# Replacements in a minibinder against a zebrafish protein

The target was prolyl-tRNA synthetase associated domain-containing protein 1 from Danio rerio, possibly a single domain of it. Its binding site combined loops with short stretches of helix and strand, offering both hydrophobic and charged side chains.

Target sequence: MDQSELVEAVSEAGGAAVAPVDLRKELEEFLKRLNIETTCIEHPEVFTVEEMMPHVSHLSGVVTKNLFLKDKKRRVFLVCVRHDRPLALGELSRRLGAPNLRLAEERLLLEKLRVRQGCVTPLALFLDTERSVTAVLDRELTHGGHTHIHCHPMTNSATMGITPADLLRFLEETQHTPVILSFD

Starting binder, 63 residues: GDEERAREAVRRSEDLIRRLEAGEPGLLVYEALDHLPELADIPEIKNQPKVKELEALAFRKVI

In silico complex, binder last:
Amino acid sequence: MDQSELVEAVSEAGGAAVAPVDLRKELEEFLKRLNIETTCIEHPEVFTVEEMMPHVSHLSGVVTKNLFLKDKKRRVFLVCVRHDRPLALGELSRRLGAPNLRLAEERLLLEKLRVRQGCVTPLALFLDTERSVTAVLDRELTHGGHTHIHCHPMTNSATMGITPADLLRFLEETQHTPVILSFD
Amino acid sequence: GDEERAREAVRRSEDLIRRLEAGEPGLLVYEALDHLPELADIPEIKNQPKVKELEALAFRKVI
């Protein structure tokens, strides 16, 4: 390969719309294979409930927040709850039988689910092929009569809506039978 | 000693609370959540009112 061909190839790759591996696209393809229909809206990148809610509060259903936690025994948990639930690590530790729960470091989140902080979502569990993450759901998400459950689709610049039945089917198909907790 | 560590933990918690309430970058919530487990292993510190306040605030904000 001569220098002209190398420069032209780099220039075309830099100018082309082809992106690196797109985890959101992978998720969408997985959902299509399961015949799961979803809604999705775009918004600016968000990192807090206060930043997120102006963009999503008009949607029908329940908006979630999502925590990736680990305990002293190195077990990992993805905790998905209604966005306004008050949470405390000590209480979650006791309820899950998971001593000394803490936020898992970002390196572990990237290793297990390939997303960064702010992008935690139960939908990333399709990437946990070793089934090493325990899914934990707020009972209200699936038993509260909501039309849709809203969570990020691998990015915190969009919010995807999925029906409760389809979220449960997604978790079954990825072999992540959830622990259901009531926060009422 | 542990008294000095407790004072430092309170000061850091106050600073994080102030910055989170002022609307500093949303990633700051993850810095706060990383800070809390280090404090929870020290009984004198985990029950400090400002540490509990920081925990409640951080979990209210996190997505």

The binder's second helix lay against target F47, R102, L103, Q117 and G118. Its fourth helix and tail met the target around V46–M52, K65–L67, L87–L89 and H152. All structures and effects on binding were computed, not measured. Each variant was built on and compared with the reference, the best design up to that point.

## Y30F + D34N + P37V

Binder Y30 touched target L103 and Q117 and hydrogen-bonded to the G118 backbone. D34 grazed target L103, and P37 met target R102. The variant was predicted to stabilize the complex and became the reference. F30 lost the hydrogen bond but reached target F47, while V37 covered target L103. Better hydrophobic packing may have outweighed the lost bond.

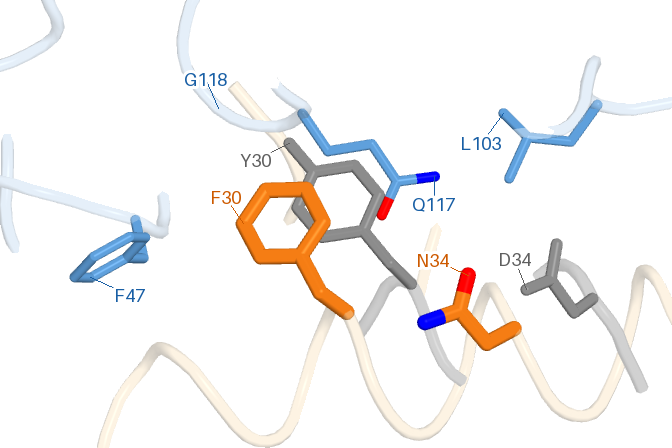
Y30F and D34N near target F47, L103, Q117 and G118, with old side chains gray, new ones orange and target residues blue. Throughout, dashed lines are the polar contacts of just the one model drawn; the text counts only contacts that most of the models share.

## P25Y + L27I + E55T

Binder P25 grazed target E51, while L27 and E55 rested on target F47 and L89, respectively. By the score, this variant was far inferior. Y25 hydrogen-bonded to target E45 and I27 kept its predecessor's contact, but T55 had no steady partner. That loss, or shifted packing along the second helix, may have been responsible.

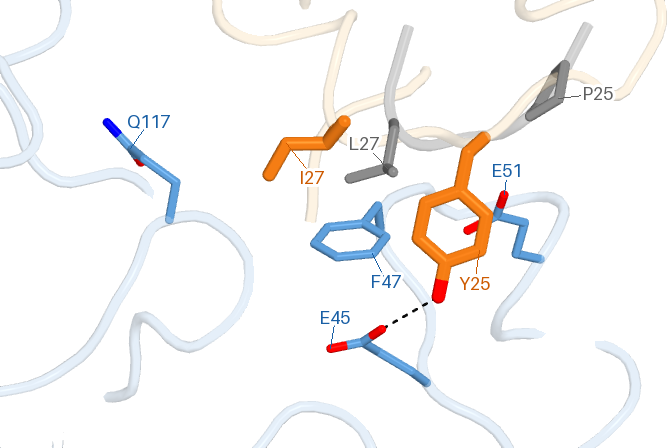
P25Y and L27I beside target E45, F47 and E51.

## A40D + D41Y + F59G

Binder A40 touched target R102, with which D41 formed a salt bridge. F59 lay among target L67, L89 and L103. Strong destabilization of the complex was predicted. D40 took over the salt bridge, but Y41 made no steady contact and G59 hardly reached the leucines. Uncovering that hydrophobic patch was probably costly.

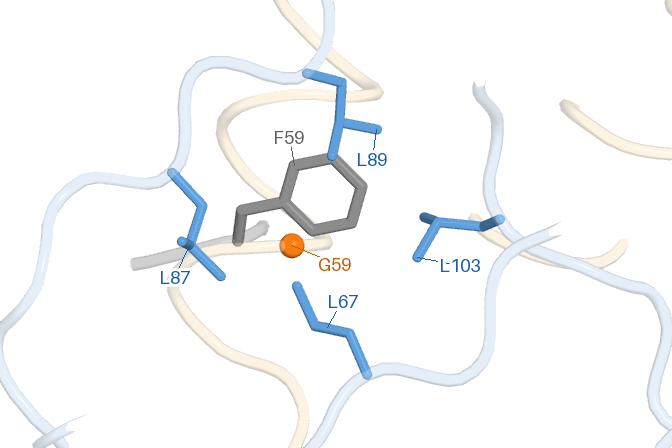
F59G amid target L67, L87, L89 and L103.

## V29L + D41E + I63A

Binder V29 touched target T48, D41 paired with target R102, and I63 sat in a pocket of target V46–V49, M52 and H152. The score was essentially unchanged, and the reference stayed. L29 and E41 preserved the old interactions. A63 filled less of the pocket but made a backbone hydrogen bond with target F47, perhaps compensating.

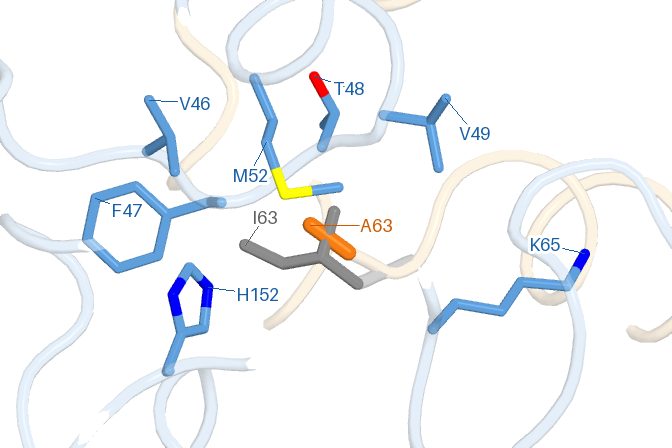
I63A with target V46–V49, M52 and H152.

## P25H + R60T + K61Y

Binder P25 and R60 made only glancing contacts, whereas K61 touched target T48, bonded to the V49 backbone and formed a salt bridge with E50. The result was inferior by the score. Y61 kept the backbone bond but lost the charge pairing, which a hydrogen bond from H25 to target E50 apparently could not replace.

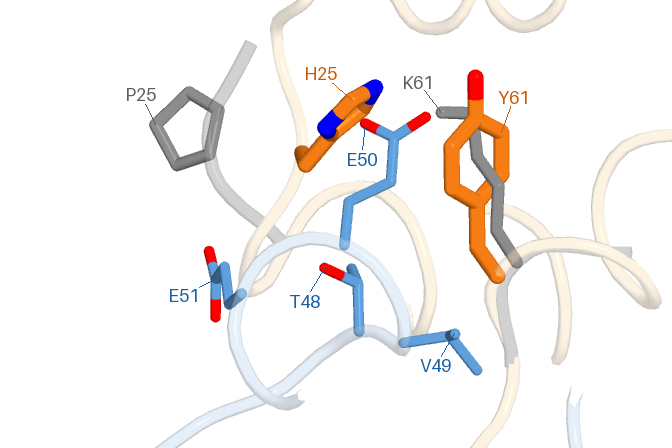
K61Y and P25H near target T48, V49, E50 and E51.

## V62W + I63Y

Binder V62 only brushed the target, next to I63 in its pocket. These replacements were predicted to destabilize the complex greatly. Yet W62 reached target L67 and L103, and Y63 hydrogen-bonded to target V46 and H152. The contacts did not explain the result, although two large rings may have strained the fit.

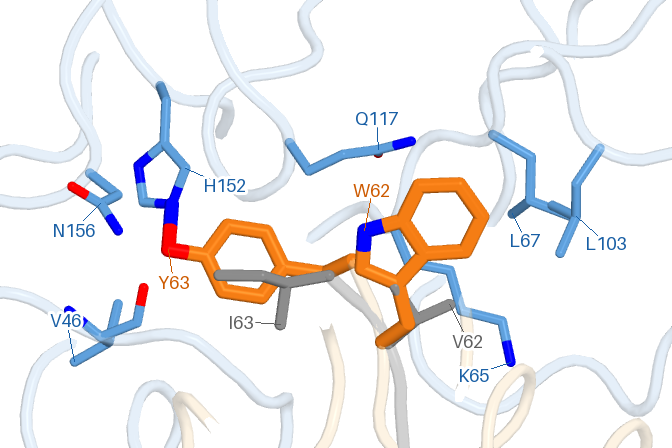
I63Y and V62W among target V46, L67, L103 and H152.

## G26L + D41E + R60M

The backbone of binder G26 hydrogen-bonded to target E51, D41 paired with target R102, and R60 skimmed target V49 and K65. This combination scored as inferior. L26 met target F47 and E51, and M60 met target D84 and P86. The hydrogen bond and salt bridge both disappeared, possibly costing more than the packing gained.

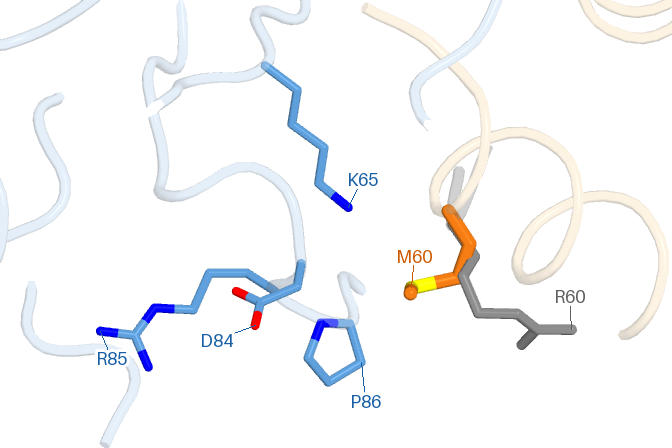
R60M beside target K65, D84, R85 and P86.

## G26M + E55L + I63L

Binder G26 bonded to target E51, E55 leaned on target L89, and I63 occupied the pocket. The variant was far inferior by the score. No reliable binding arrangement emerged, so contacts could not point to a cause.

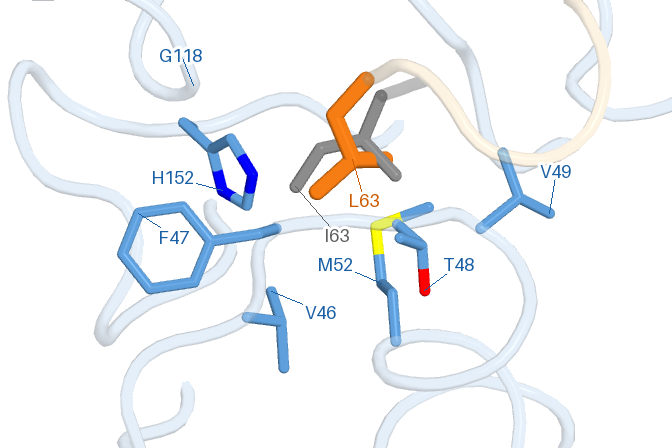
I63L with target V46–V49, M52 and H152.

## F30A + L33Q + D41Y

Binder F30 lay against target F47, Q117 and G118, L33 against target L103, and D41 paired with target R102. Severe destabilization was predicted. The binder could not be placed with confidence, perhaps because two hydrophobic contacts and a salt bridge were removed together.

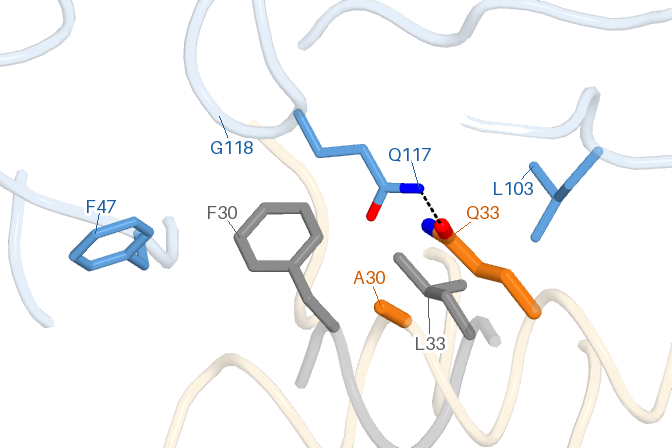
F30A and L33Q near target F47, L103, Q117 and G118.

## G26P + L27R + A40Q

Binder G26, L27 and A40 contacted target E51, F47 and R102, respectively. Superior by the score, this variant became the reference. P26 and R27 both rested on target F47, and Q40 added a hydrogen bond to the target L103 backbone. Glutamine's longer polar reach plausibly helped, though its effect was not isolated.

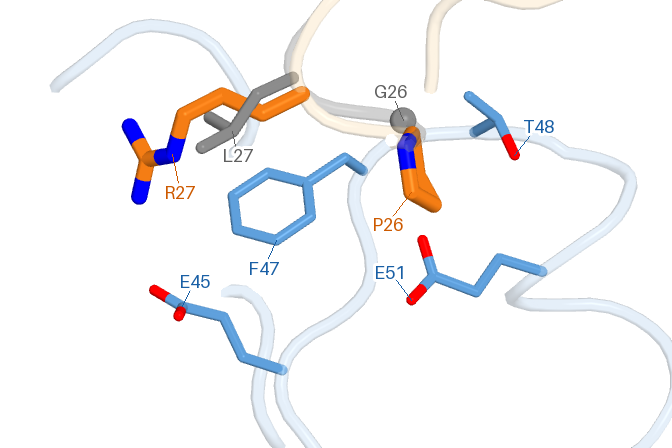
G26P and L27R beside target E45, F47, T48 and E51.

## F30D + R60M

Binder F30 covered target F47, Q117 and G118, while R60 had little contact. Predicted stability stayed about level, and neither replacement was kept. D30 scarcely reached the target, whereas M60 touched target P86. Either the effects offset each other, or the ring mattered less than its contacts suggested.

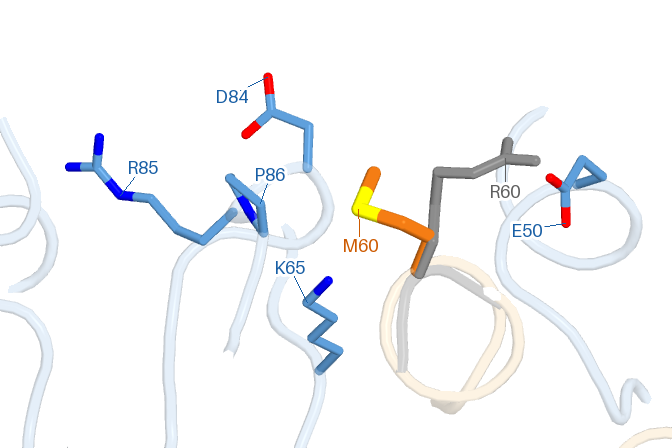
R60M near target E50, K65 and D84–P86.

## P26G + V37I

Binder P26 sat against target F47 and E51, and V37 against target L103. The pair was predicted to stabilize the complex and was carried forward. G26 regained its backbone hydrogen bond to target E51, while the larger I37 spanned target L103 and E105. Either could account for the gain.

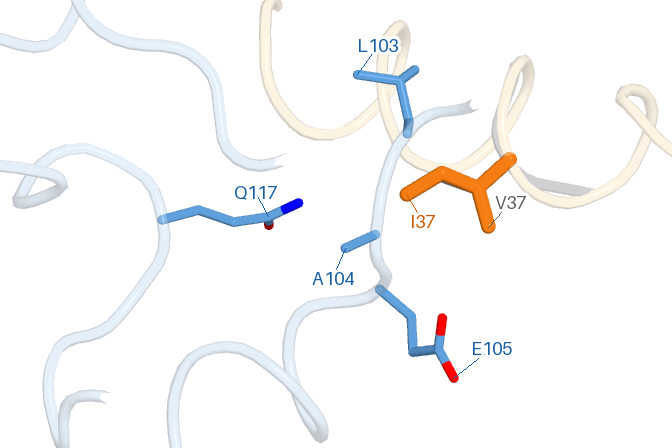
V37I with target L103, A104, E105 and Q117.

## V29N

Binder V29 rested on target T48. Its replacement was slightly superior by the score and entered the reference. N29 only grazed the threonine, while binder V62 gained contact with target L67 and binder L36 lost contact with target L103. These shifts offered no clear explanation.

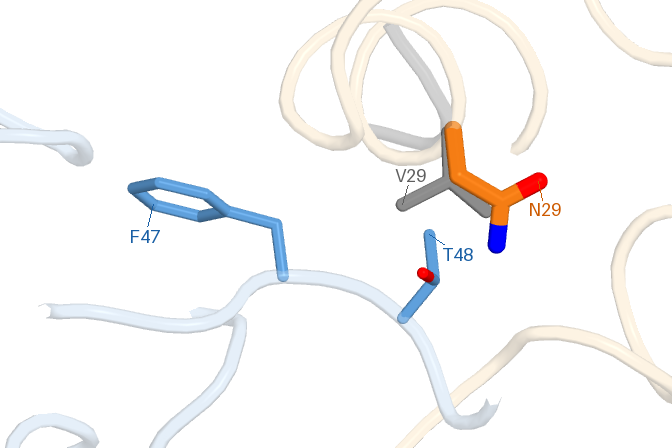
V29N beside target F47 and T48.

## P25S + I37N + I63P

Binder P25 skimmed target E51, I37 covered target L103 and E105, and I63 filled the pocket while bonding to target N66. The prediction was a destabilized complex. S25 remained peripheral, N37 made little contact, and P63 lost target V46, V49, G118 and H152. Since alanine at 63 had been tolerated, the cause may have been the polar N37 or proline's constrained backbone rather than pocket filling alone.

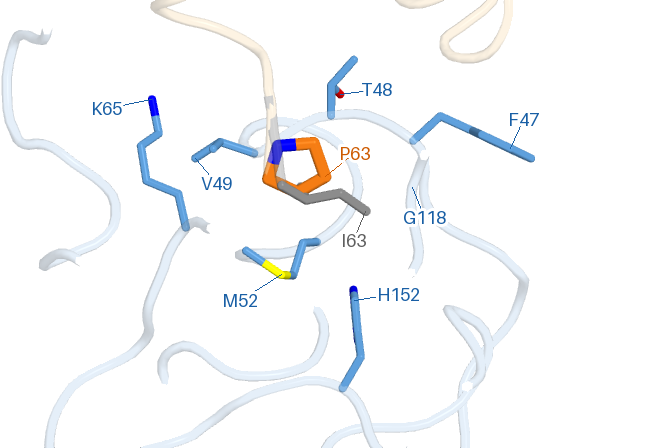
I63P among target F47, T48, V49, M52 and H152.

## G26Y + F30H + Q40W

Binder G26 bonded to target E51, F30 met target F47, Q117 and G118, and Q40 engaged target R102 and L103. The score marked this variant as far inferior. No dependable pose was found. Added bulk at 26 and 40 was a possible cause, but there were no contacts to confirm it.

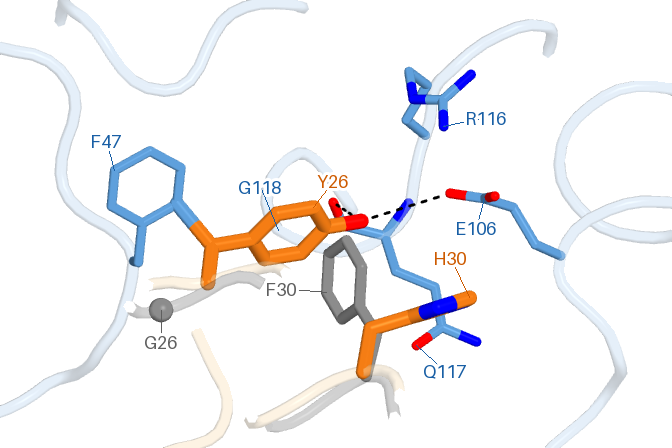
G26Y and F30H near target F47, E106 and R116–G118, with the old binder laid onto the new pose.

## The final design

The best design was the reference left by V29N. It carried L27R + V29N + Y30F + D34N + P37I + A40Q and was far superior to the start by the score, with a confidently modelled interface.

Final binder: GDEERAREAVRRSEDLIRRLEAGEPGRLNFEALNHLIELQDIPEIKNQPKVKELEALAFRKVI

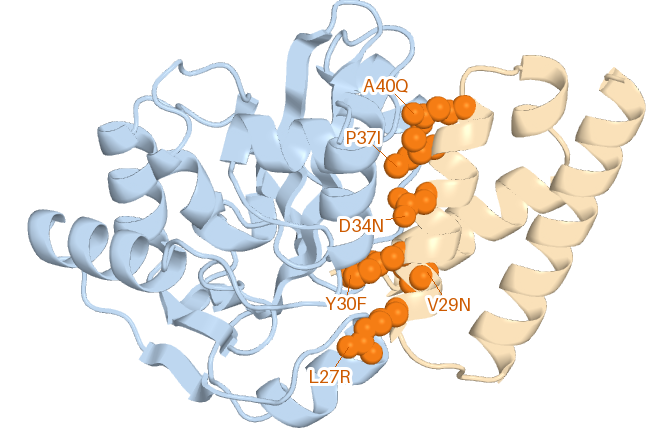
The final complex, with the target pale blue, the binder pale orange and side chains that differ from the start as orange spheres.

## What the predictions favored

Most replacements were tested in groups, so preferences at single positions remained inferences. The predictions favored hydrophobic binder residues over the target's leucines: L33 and I37 on target L103, and F59 among target L67, L87, L89 and L103. Binder F30 on target F47 and I63 in the pocket extended this packing, although D30 and A63 each appeared in a neutral variant.

Around that core, the favored design matched charges, pairing binder R27, D41 and K61 with target E45, R102 and E50, respectively. Hydrogen bonds joined the binder's G26 backbone to target E51, and its N34 and Q40 amides to target Q117 and the L103 backbone.

The predictions disfavored combinations that put large side chains at binder position 26 or aromatic rings at both 62 and 63. They also went against those that removed the hydrophobic side chain at 33, 37 or 59, replaced E55, or gave up the salt bridge at 41 or 61.